The target was a PIG-L family deacetylase from Bacteroidota, possibly a single domain of it: MEHEGSTGFHSMFDGRSVEVVDHVRNILRSSNEVEVLVGTDSHNHSRHTVYCTAIVLRFKKNGAQVIYRRERAPKVTDLWTRLWGEVERSLNVALLLRGTGEIPVRRIDMDLNSDARFGSHKLHAAAVGYIRSHGYEPHTKPDLLIATWAANLLCNGGVRMHEAPTPLSGTGAT

The starting nanobody, numbered sequentially like the target, was: DVQLVESGGGLVQPGGSLRLSCAASESLASIDAMAWYRQGPGEQRELVAVIRNERLSFYADSVKGRFTISRDNAKNMVYLLMSNLRPEDTAVYYCNRYRGGPWGQGTQVTVSS

This is the structural model for those sequences.
């Protein structure tokens, strides 16, 4: 049952399914100075949560490839649980790449802020320590979070915030 | 409802440069991600570049290092700066919302010696 965690990945630009380890390995062999970044974002729908994990292959100059996986999960209403779910998914993909692929992931981007004025600050120290303990470079706000922003685009494509469940459904239930 | 008009195409020699423009009829600030696509002779339309906000951009492997997408929300413009053009870049270029439609007329880019 090797590589069970390697299914469900797609190339952003043509939408084709890819075998993620082989795909990334081939790019690294054919290109110089490629940075591998991982990040996850999530979006709640009426009955489920969508997580999108992006692998960004950033070339030395201005260019990148993006491979992603979208996962549907039972709805997660607790913000902290959902944000931790993003951290875990990013780590799991980075571990897959390192373990199975022998691919060095440079950093994991996380949409968390150390500033106490933001709700995510309480999770920040735990997430940073957790990612660092696995040998990855954690990046958080206000740094440029390239992989998390790629994941957000792929997670929220075509869904606007005010297209969430109709606010009036609670009054009219029927 | 957003009308998008592409311009700036033309005939150019290999190694040359062009800047494509995309004018929007409504404010781009309300549009999360904009993209350039292209369709070569007898080919399917393919995604070339995506820009989210004014800062986050991604490119197809075939154009990496040669093309730059940008947007100017104040002018309601999206741009594609193409440099070191190759014959295989010959196509009709379209701008649109990422994963959007309908399509405009596009602008023809022809790279020929």
């Amino acid at each position: 049952m090797e590589h069970e965690g390697s299914t469900g990945f797609h190339s952003m630009f043509d939408g084709r399914s890819v075998e993620v380890v082989d795909h990334v390995r081939n790019i690294l062999r054919s290109s110089n100075e490629v940075e591998v970044l991982v990040g996850t974002d999530s979006h709640n729908h009426s009955r489920h949560t969508v997580y999108c994990t992006a692998i960004v292959l950033r070339f030395k100059k201005n260019g990148a490839q993006v491979i992603y996986r979208r996962e549907r999960a039972p709805k997660v209403t607790d913000l902290w649980t959902r944000l931790w779910g993003e951290v875990e998914r990013s780590l799991n993909v980075a571990l897959l790449l390192r373990g199975t692929g022998e691919i060095p992931v440079r950093r994991i981007d996380m949409d968390l802020n150390s500033d106490a004025r933001f709700g995510s600050h309480k999770l920040h120290a735990a997430a940073v320590g957790y990612i660092r303990s696995h040998g990855y470079e954690p990046h958080t706000k206000p740094d440029l979070l390239i992989a998390t922003w790629a994941a957000n685009l792929l997670c929220n494509g075509g869904v606007r915030m005010h297209e969430a469940p109709t606010p009036l459904s609670g009054t009219g239930a029927t | 409802d957003v009308q998008l008009v592409e311009s700036g195409g033309g005939l150019v020699q290999p190694g040359g440069s062009l800047r494509l423009s995309c004018a929007a009829s409504e404010s781009l600030a309300s549009i999360d991600a904009m993209a350039w696509y292209r369709q070569g002779p007898g080919e399917q339309r393919e995604l070339v570049a995506v820009i989210r906000n004014e800062r986050l951009s991604f490119y197809a492997d075939s154009v990496k290092g040669r093309f730059t997408i940008s947007r100017d929300n104040a002018k309601n413009m999206v741009y594609l700066l193409m440099s070191n053009l190759r014959p295989e870049d010959t196509a009709v270029y379209y701008c649109n919302r990422y994963r959007g439609g309908p399509w405009g007329q596009g602008t023809q880019v022809t790279v020929s010696s």

All structures and all effects of sequence changes were inferred from computer predictions, and none was measured.

The first design, L56F/F58W, scored below the starting nanobody, which served as the parent. Both replacements enlarged hydrophobic side chains in the binder's CDR2. Neither sequence could be placed on the target with confidence, so no contacts explained the decline.

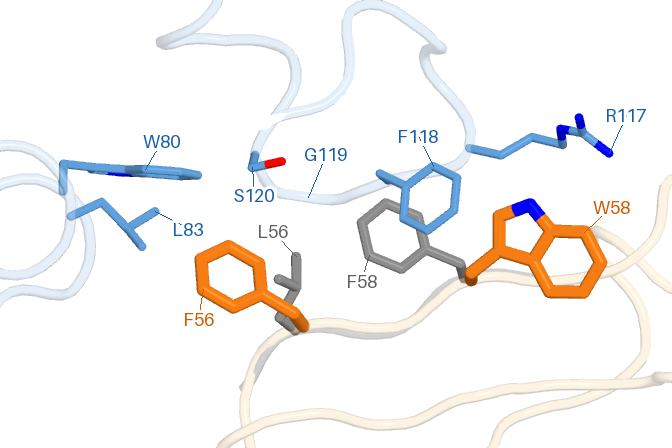
L56F/F58W near target Trp80, Leu83 and Phe118, with the parent laid onto the new pose; old side chains are gray, new ones orange and target residues blue. The close-ups each come from a single predicted structure, whose polar contacts are dashed; the text goes by what most predictions agree on, which may be fewer bonds.

R52Y left predicted binding essentially unchanged. It exchanged a flexible, positively charged side chain in CDR2 for a neutral aromatic one, but the binder's position on the target remained uncertain. The parent kept Arg52.

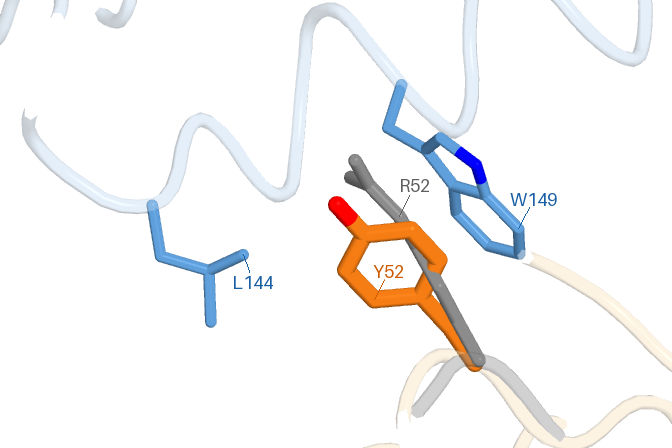
R52Y near target Leu144 and Trp149, with the parent laid onto the new pose.

A33L, in CDR1, was predicted to be harmful. Leucine offers more hydrophobic surface than alanine but also needs more room. Without a reliable model of either complex, there was no telling whether crowding was responsible.

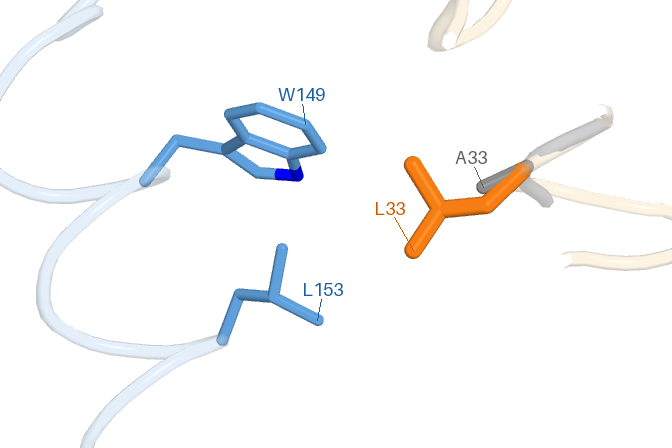
A33L beside target Trp149 and Leu153, with the parent laid onto the new pose.

R52S/L56T was predicted to weaken binding. It put small hydroxyl-bearing side chains at two CDR2 positions, removing a charge at one and hydrophobic bulk at the other. The binding mode was again unresolved, and this design alone could not separate the two effects.

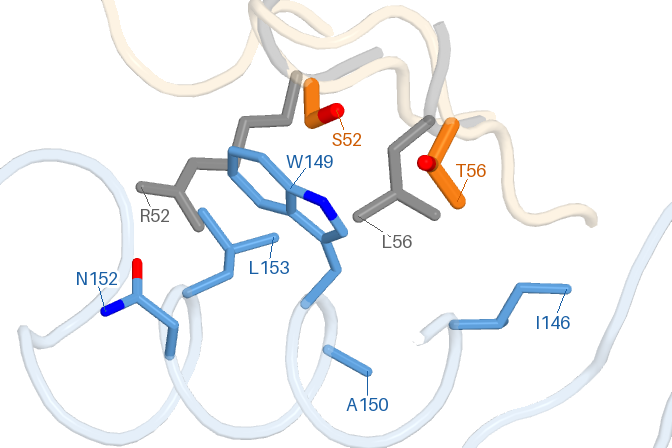
R52S/L56T with target Ile146, Trp149, Asn152 and Leu153.

R52S by itself was predicted to be harmless, though it brought no gain and was not kept. It still gave no dependable contacts, but the comparison was useful: since Ser52 was tolerated, the preceding decline probably came from L56T.

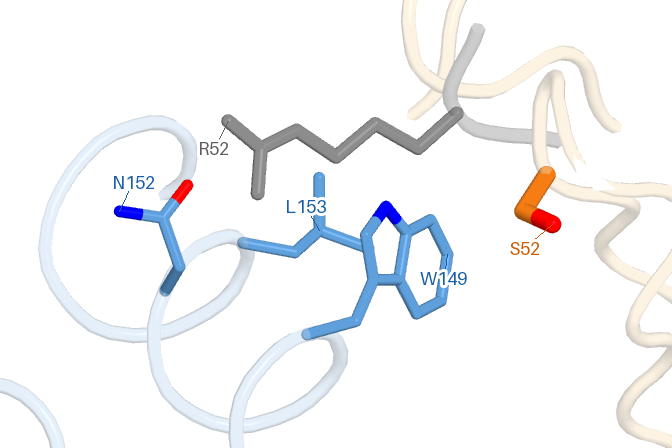
R52S beside target Trp149, Asn152 and Leu153.

With L56P, predicted binding was reduced. Proline restricts the backbone and lacks an amide hydrogen, so it may have altered the shape of CDR2 as well as removing leucine's reach. The models were too uncertain to test that idea.

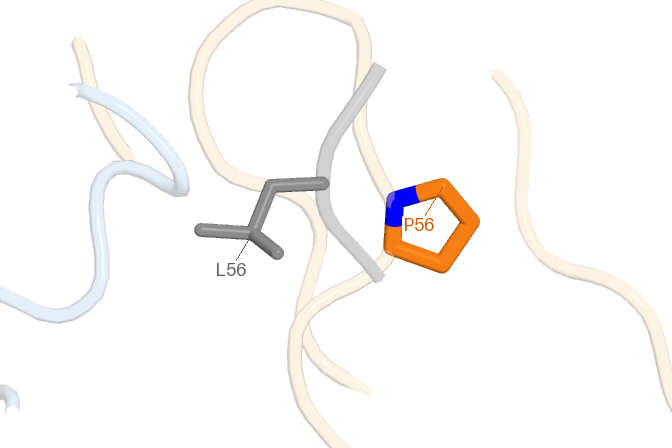
L56P, with the parent laid onto the new pose and no target residue near enough to be drawn.

R52N was predicted to improve binding greatly and became the new parent. The binder now adopted a credible pose, with Asn52 resting against Trp149 in a target helix. Nearby, the binder's Leu56 and Phe58 lay against a largely hydrophobic surface. Losing the arginine could not be the whole explanation, because serine and tyrosine had not helped. Asparagine's compact amide may have suited the space beside the tryptophan or steadied the CDR2 loop, although a single packing contact hardly accounted for so large a gain.

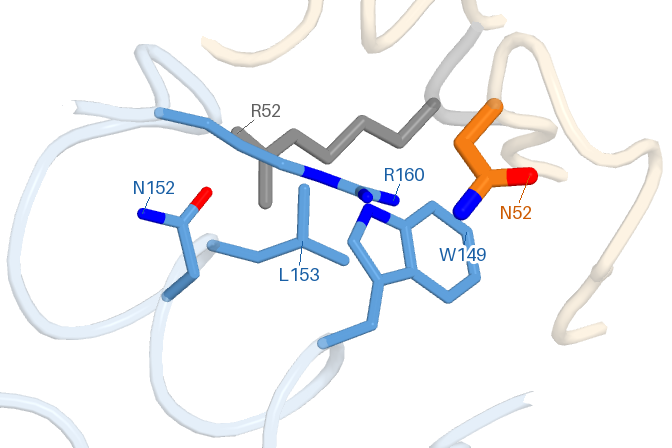
R52N with target Trp149, Asn152, Leu153 and Arg160.

S57G/F58A scored below this new parent. The binder's Phe58 had reached across several parts of the target: Met12 and Phe13 in a loop, Val56, Ala64 and Val66 in strands, and the helical stretch containing Ile146, Trp149, Ala150 and Leu153. Alanine retained only Phe13 and Ala64. Meanwhile, binder position 57 went from grazing Trp149 as serine to forming a backbone-to-backbone hydrogen bond with target Ala64 as glycine. That bond apparently did not repay the lost hydrophobic packing.

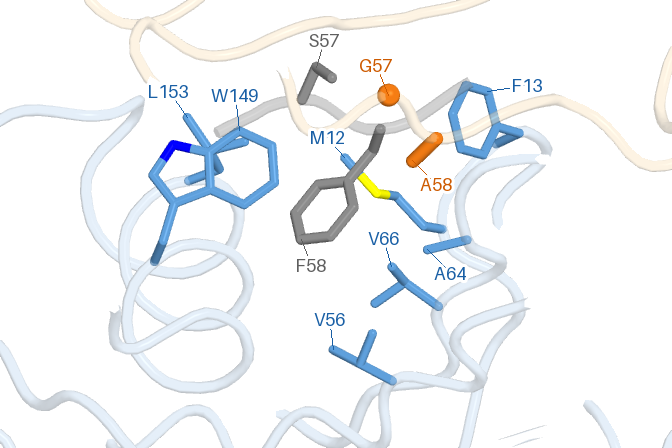
S57G/F58A among target Met12, Phe13, Val56, Ala64, Val66 and Trp149.

A33F/F58L was predicted to impair binding severely, and the complex was no longer well defined. In the parent, the binder's Ala33 only brushed target Leu153 and Gly158, and a phenyl ring might not have fitted there. Leucine at 58 stayed hydrophobic but lacked the broad, flat face of phenylalanine. Either replacement could have been responsible.

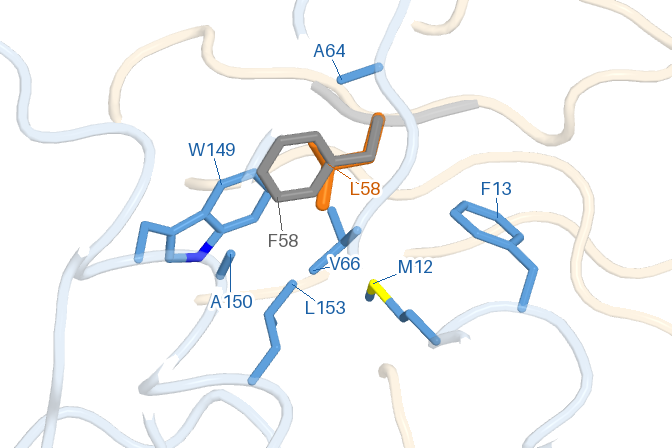
F58L from A33F/F58L, laid onto the parent's pose near target Met12, Phe13, Trp149 and Leu153.

F58A alone scored far below the parent. Ala58 again touched only target Phe13 and Ala64, and the binder's Val50 lost its contact with Trp149, while framework Asp61 gained one with target Gln65. Removing the ring probably left the hydrophobic patch poorly covered. The penalty had been smaller with S57G present, suggesting that glycine had helped the backbone adjust.

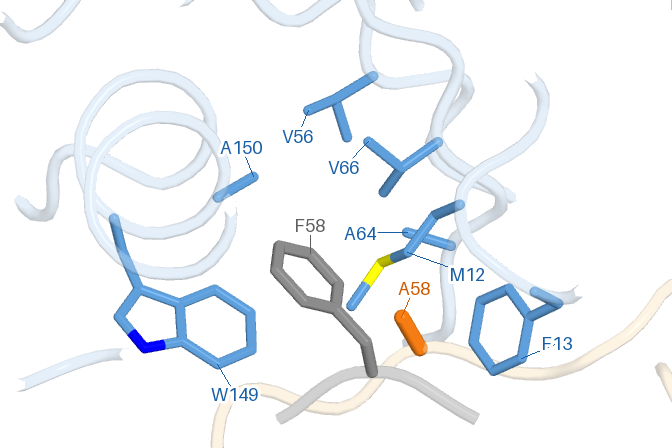
F58A with target Met12, Phe13, Val56, Ala64, Val66 and Trp149.

For I51L/F58Y, predicted binding was sharply reduced, and no reliable pose remained. The binder's Ile51, in CDR2, had made only glancing contact with target Trp149, though a change in its branching could have disturbed the loop. Tyrosine would have carried a hydroxyl into the nonpolar surroundings of Phe58, where it might have lacked a hydrogen-bond partner. Both replacements were conservative, and their effects could not be separated.

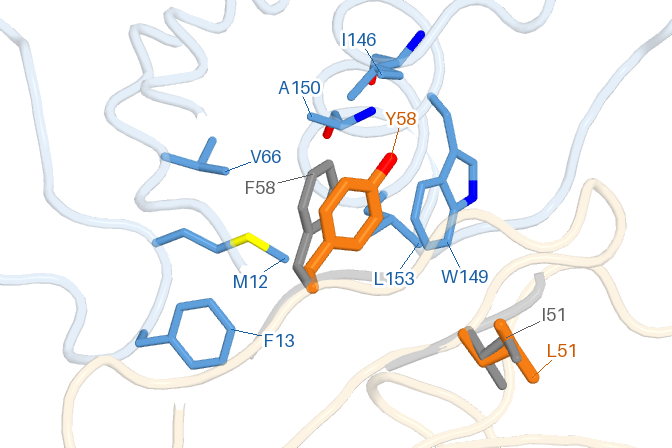
I51L/F58Y laid onto the parent's pose, near target Phe13, Val66, Ile146 and Trp149.

V50A/Y98I was predicted to be very harmful. In the parent, Val50 in CDR2 leaned on target Trp149 and Leu153, while Tyr98 in CDR3 lay against Met12, Leu153 and Gly157. Shrinking both side chains plausibly uncovered Leu153 from two sides, but the new model was too uncertain to show which contacts were lost.

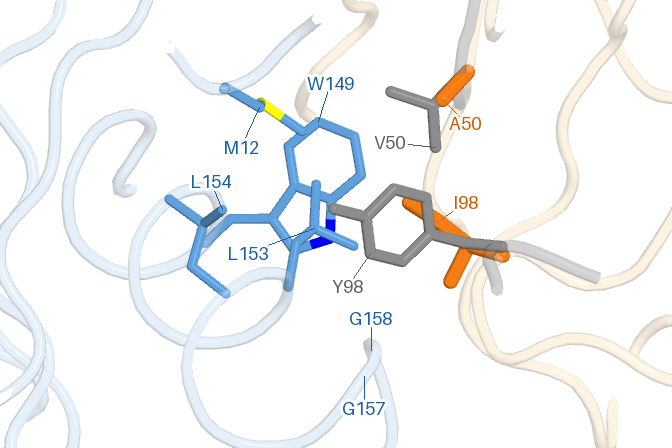
V50A/Y98I laid onto the parent's pose, near target Met12, Trp149, Leu153 and Gly157.

V50T/L56R was also predicted to weaken binding greatly, leaving the binder without a settled position. Threonine preserved valine's shape but brought a hydroxyl toward target Trp149 and Leu153. Arginine put a charge where the binder's Leu56 had nestled against Leu144, Ile146 and Trp149. Burying polar groups costs them their interactions with water, which could have mattered at either site.

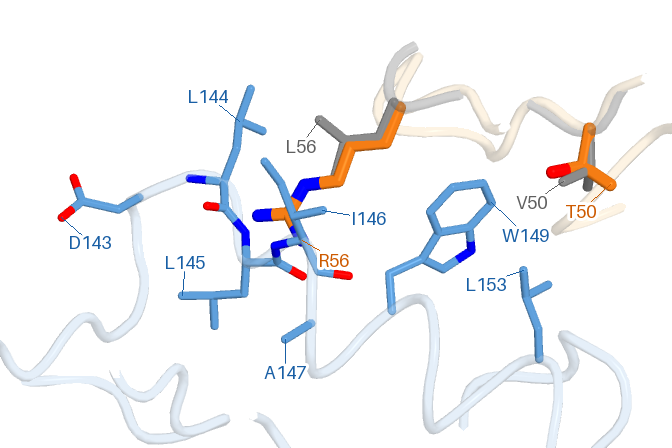
V50T/L56R laid onto the parent's pose, near target Leu144, Ile146, Trp149 and Leu153.

D32Y/I51Q scored far below the parent and yielded no trustworthy pose. The binder's Asp32, in CDR1, had formed a salt bridge with target Arg160, which neutral tyrosine could not reproduce. Glutamine also made position 51 polar. Since Ile51 scarcely reached the target, any harm from that replacement may have come through the binder's own structure.

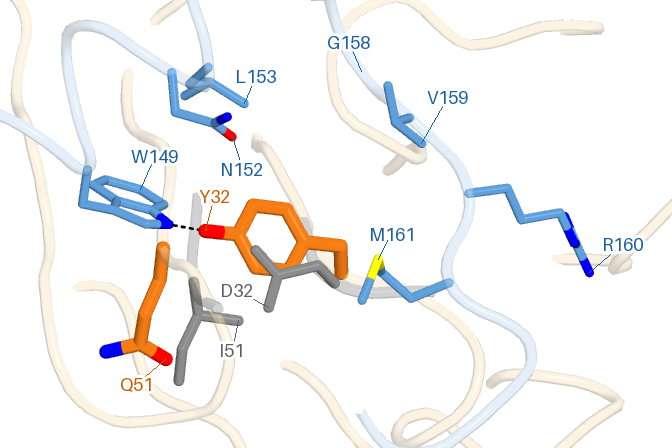
D32Y/I51Q with target Trp149, Leu153, Gly158 and Arg160.

L56F/F58A was predicted to strengthen binding and became the parent, with Asn52 retained. The binder shifted on the target. Ala58 once more touched only Phe13 and Ala64, but Phe56 now reached target Val56 and Ala64, both formerly contacted by Phe58. It also kept Leu56's contacts with Ile146 and Trp149, while giving up Leu144.

Because F58A alone had been very harmful in the predictions, L56F was what rescued it. The likely explanation was that the aromatic anchor had moved along CDR2, with the small alanine making room for it. This would also fit the poor result of L56F/F58W, which had placed large rings at both positions, although that design still carried Arg52.

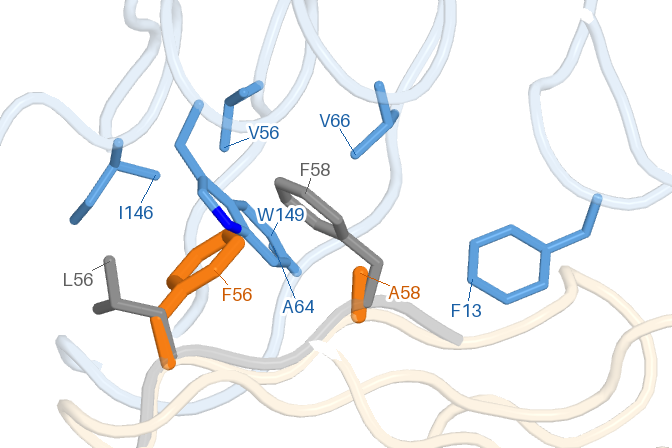
L56F/F58A among target Phe13, Val56, Ala64, Ile146 and Trp149, with the previous parent laid onto the new pose.

N53P/Y98F was predicted to impair binding severely relative to this parent, and the pose became uncertain. The binder's Asn53 had no persistent target contact, but proline could have distorted CDR2 right beside Asn52. Phenylalanine kept the ring with which Tyr98 met target Met12 and Leu153, removing only its hydroxyl. The parent's contacts did not explain the size of the drop or identify its source.

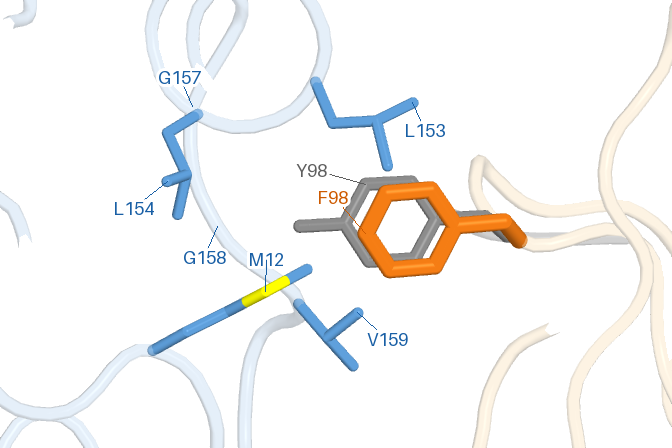
Y98F from N53P/Y98F, laid onto the parent's pose near target Met12, Leu153 and Gly157.

With F56N/Y98M, predicted binding was greatly reduced, and the binder could not be placed reliably. A small polar amide replaced the ring lying among target Val56, Ala64, Ile146 and Trp149, while flexible methionine replaced the ring against Met12 and Leu153. With only alanine at binder position 58, little remained to cover the hydrophobic patch. Losing Phe56 was therefore a plausible cause, though Y98M may have contributed.

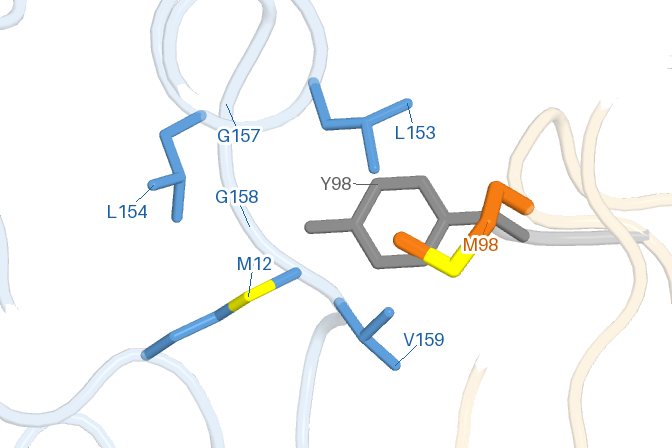
Y98M from F56N/Y98M, laid onto the parent's pose near target Met12, Leu153 and Gly157.

S57Y scored far below the parent. Tyr57 kept the backbone hydrogen bond that Ser57 made with target Ala64 and added a contact with Gly63, but the binder moved. The bulky ring may have displaced neighboring CDR2 residues from better positions, although its own contacts did not show this. An added contact was no guarantee of a better prediction.

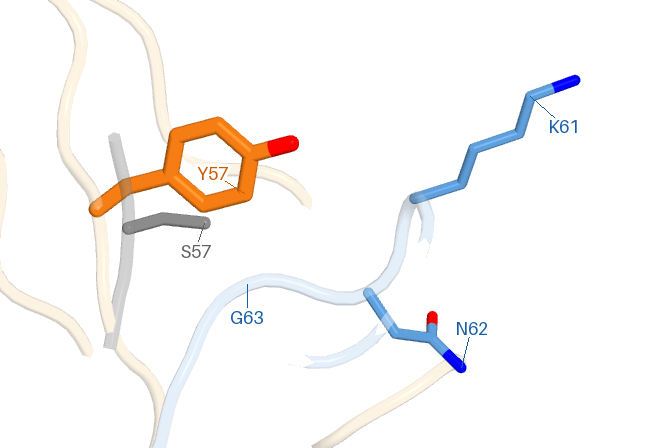
S57Y beside target Lys61, Asn62 and Gly63.

The best design overall carried R52N/L56F/F58A and scored far above the starting nanobody, with a moderately confident predicted interface. Its sequence was: DVQLVESGGGLVQPGGSLRLSCAASESLASIDAMAWYRQGPGEQRELVAVINNERFSAYADSVKGRFTISRDNAKNMVYLLMSNLRPEDTAVYYCNRYRGGPWGQGTQVTVSS

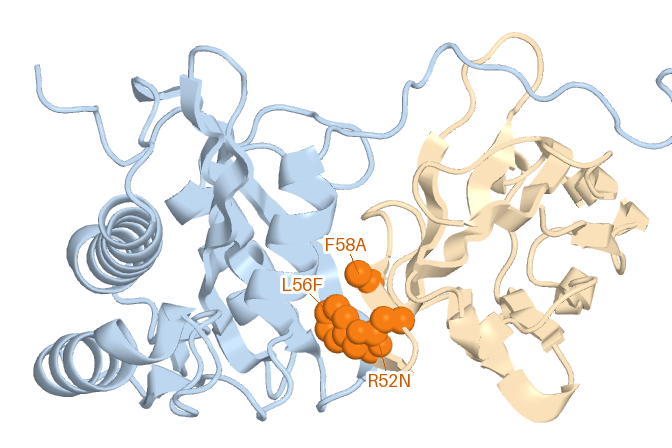
The final complex, with the target in pale blue, the binder in pale orange and side chains that differ from the start as orange spheres.

The predictions favored a binder that used CDR2 to cover the hydrophobic surface between the target's Ile146, Trp149 and Leu153 on the helical side and Val56 and Ala64 on the strand side. One phenylalanine served as the anchor, best placed at binder position 56 with alanine at 58. Asparagine at 52, against Trp149, was the only replacement tried there that helped, and Val50 contacted the same tryptophan. A small residue was preferred to tyrosine at 57, where the binder's backbone, along with that of Tyr59, hydrogen-bonded to target Ala64.

Around this core, the binder's Ala33 and Tyr98 met target Leu153, and Tyr98 also reached Met12. Framework Leu47 and Ala60 rested on target Phe13. Polar links came from binder Asp32 to Trp149, Asp61 to Gln65 and Arg99 to the backbone of Gly157. Most of these supporting positions were changed only in pairs or not at all, so their individual importance remained uncertain.

The predictions argued against removing the CDR2 phenylalanine without supplying another, against proline or polar side chains at 56, and against bulk at 33 or 57. More tentatively, they favored keeping Asp32, Val50, Ile51 and Tyr98. Above all, they favored choosing positions 56 and 58 together, since the value of a small side chain at one depended on having a ring at the other.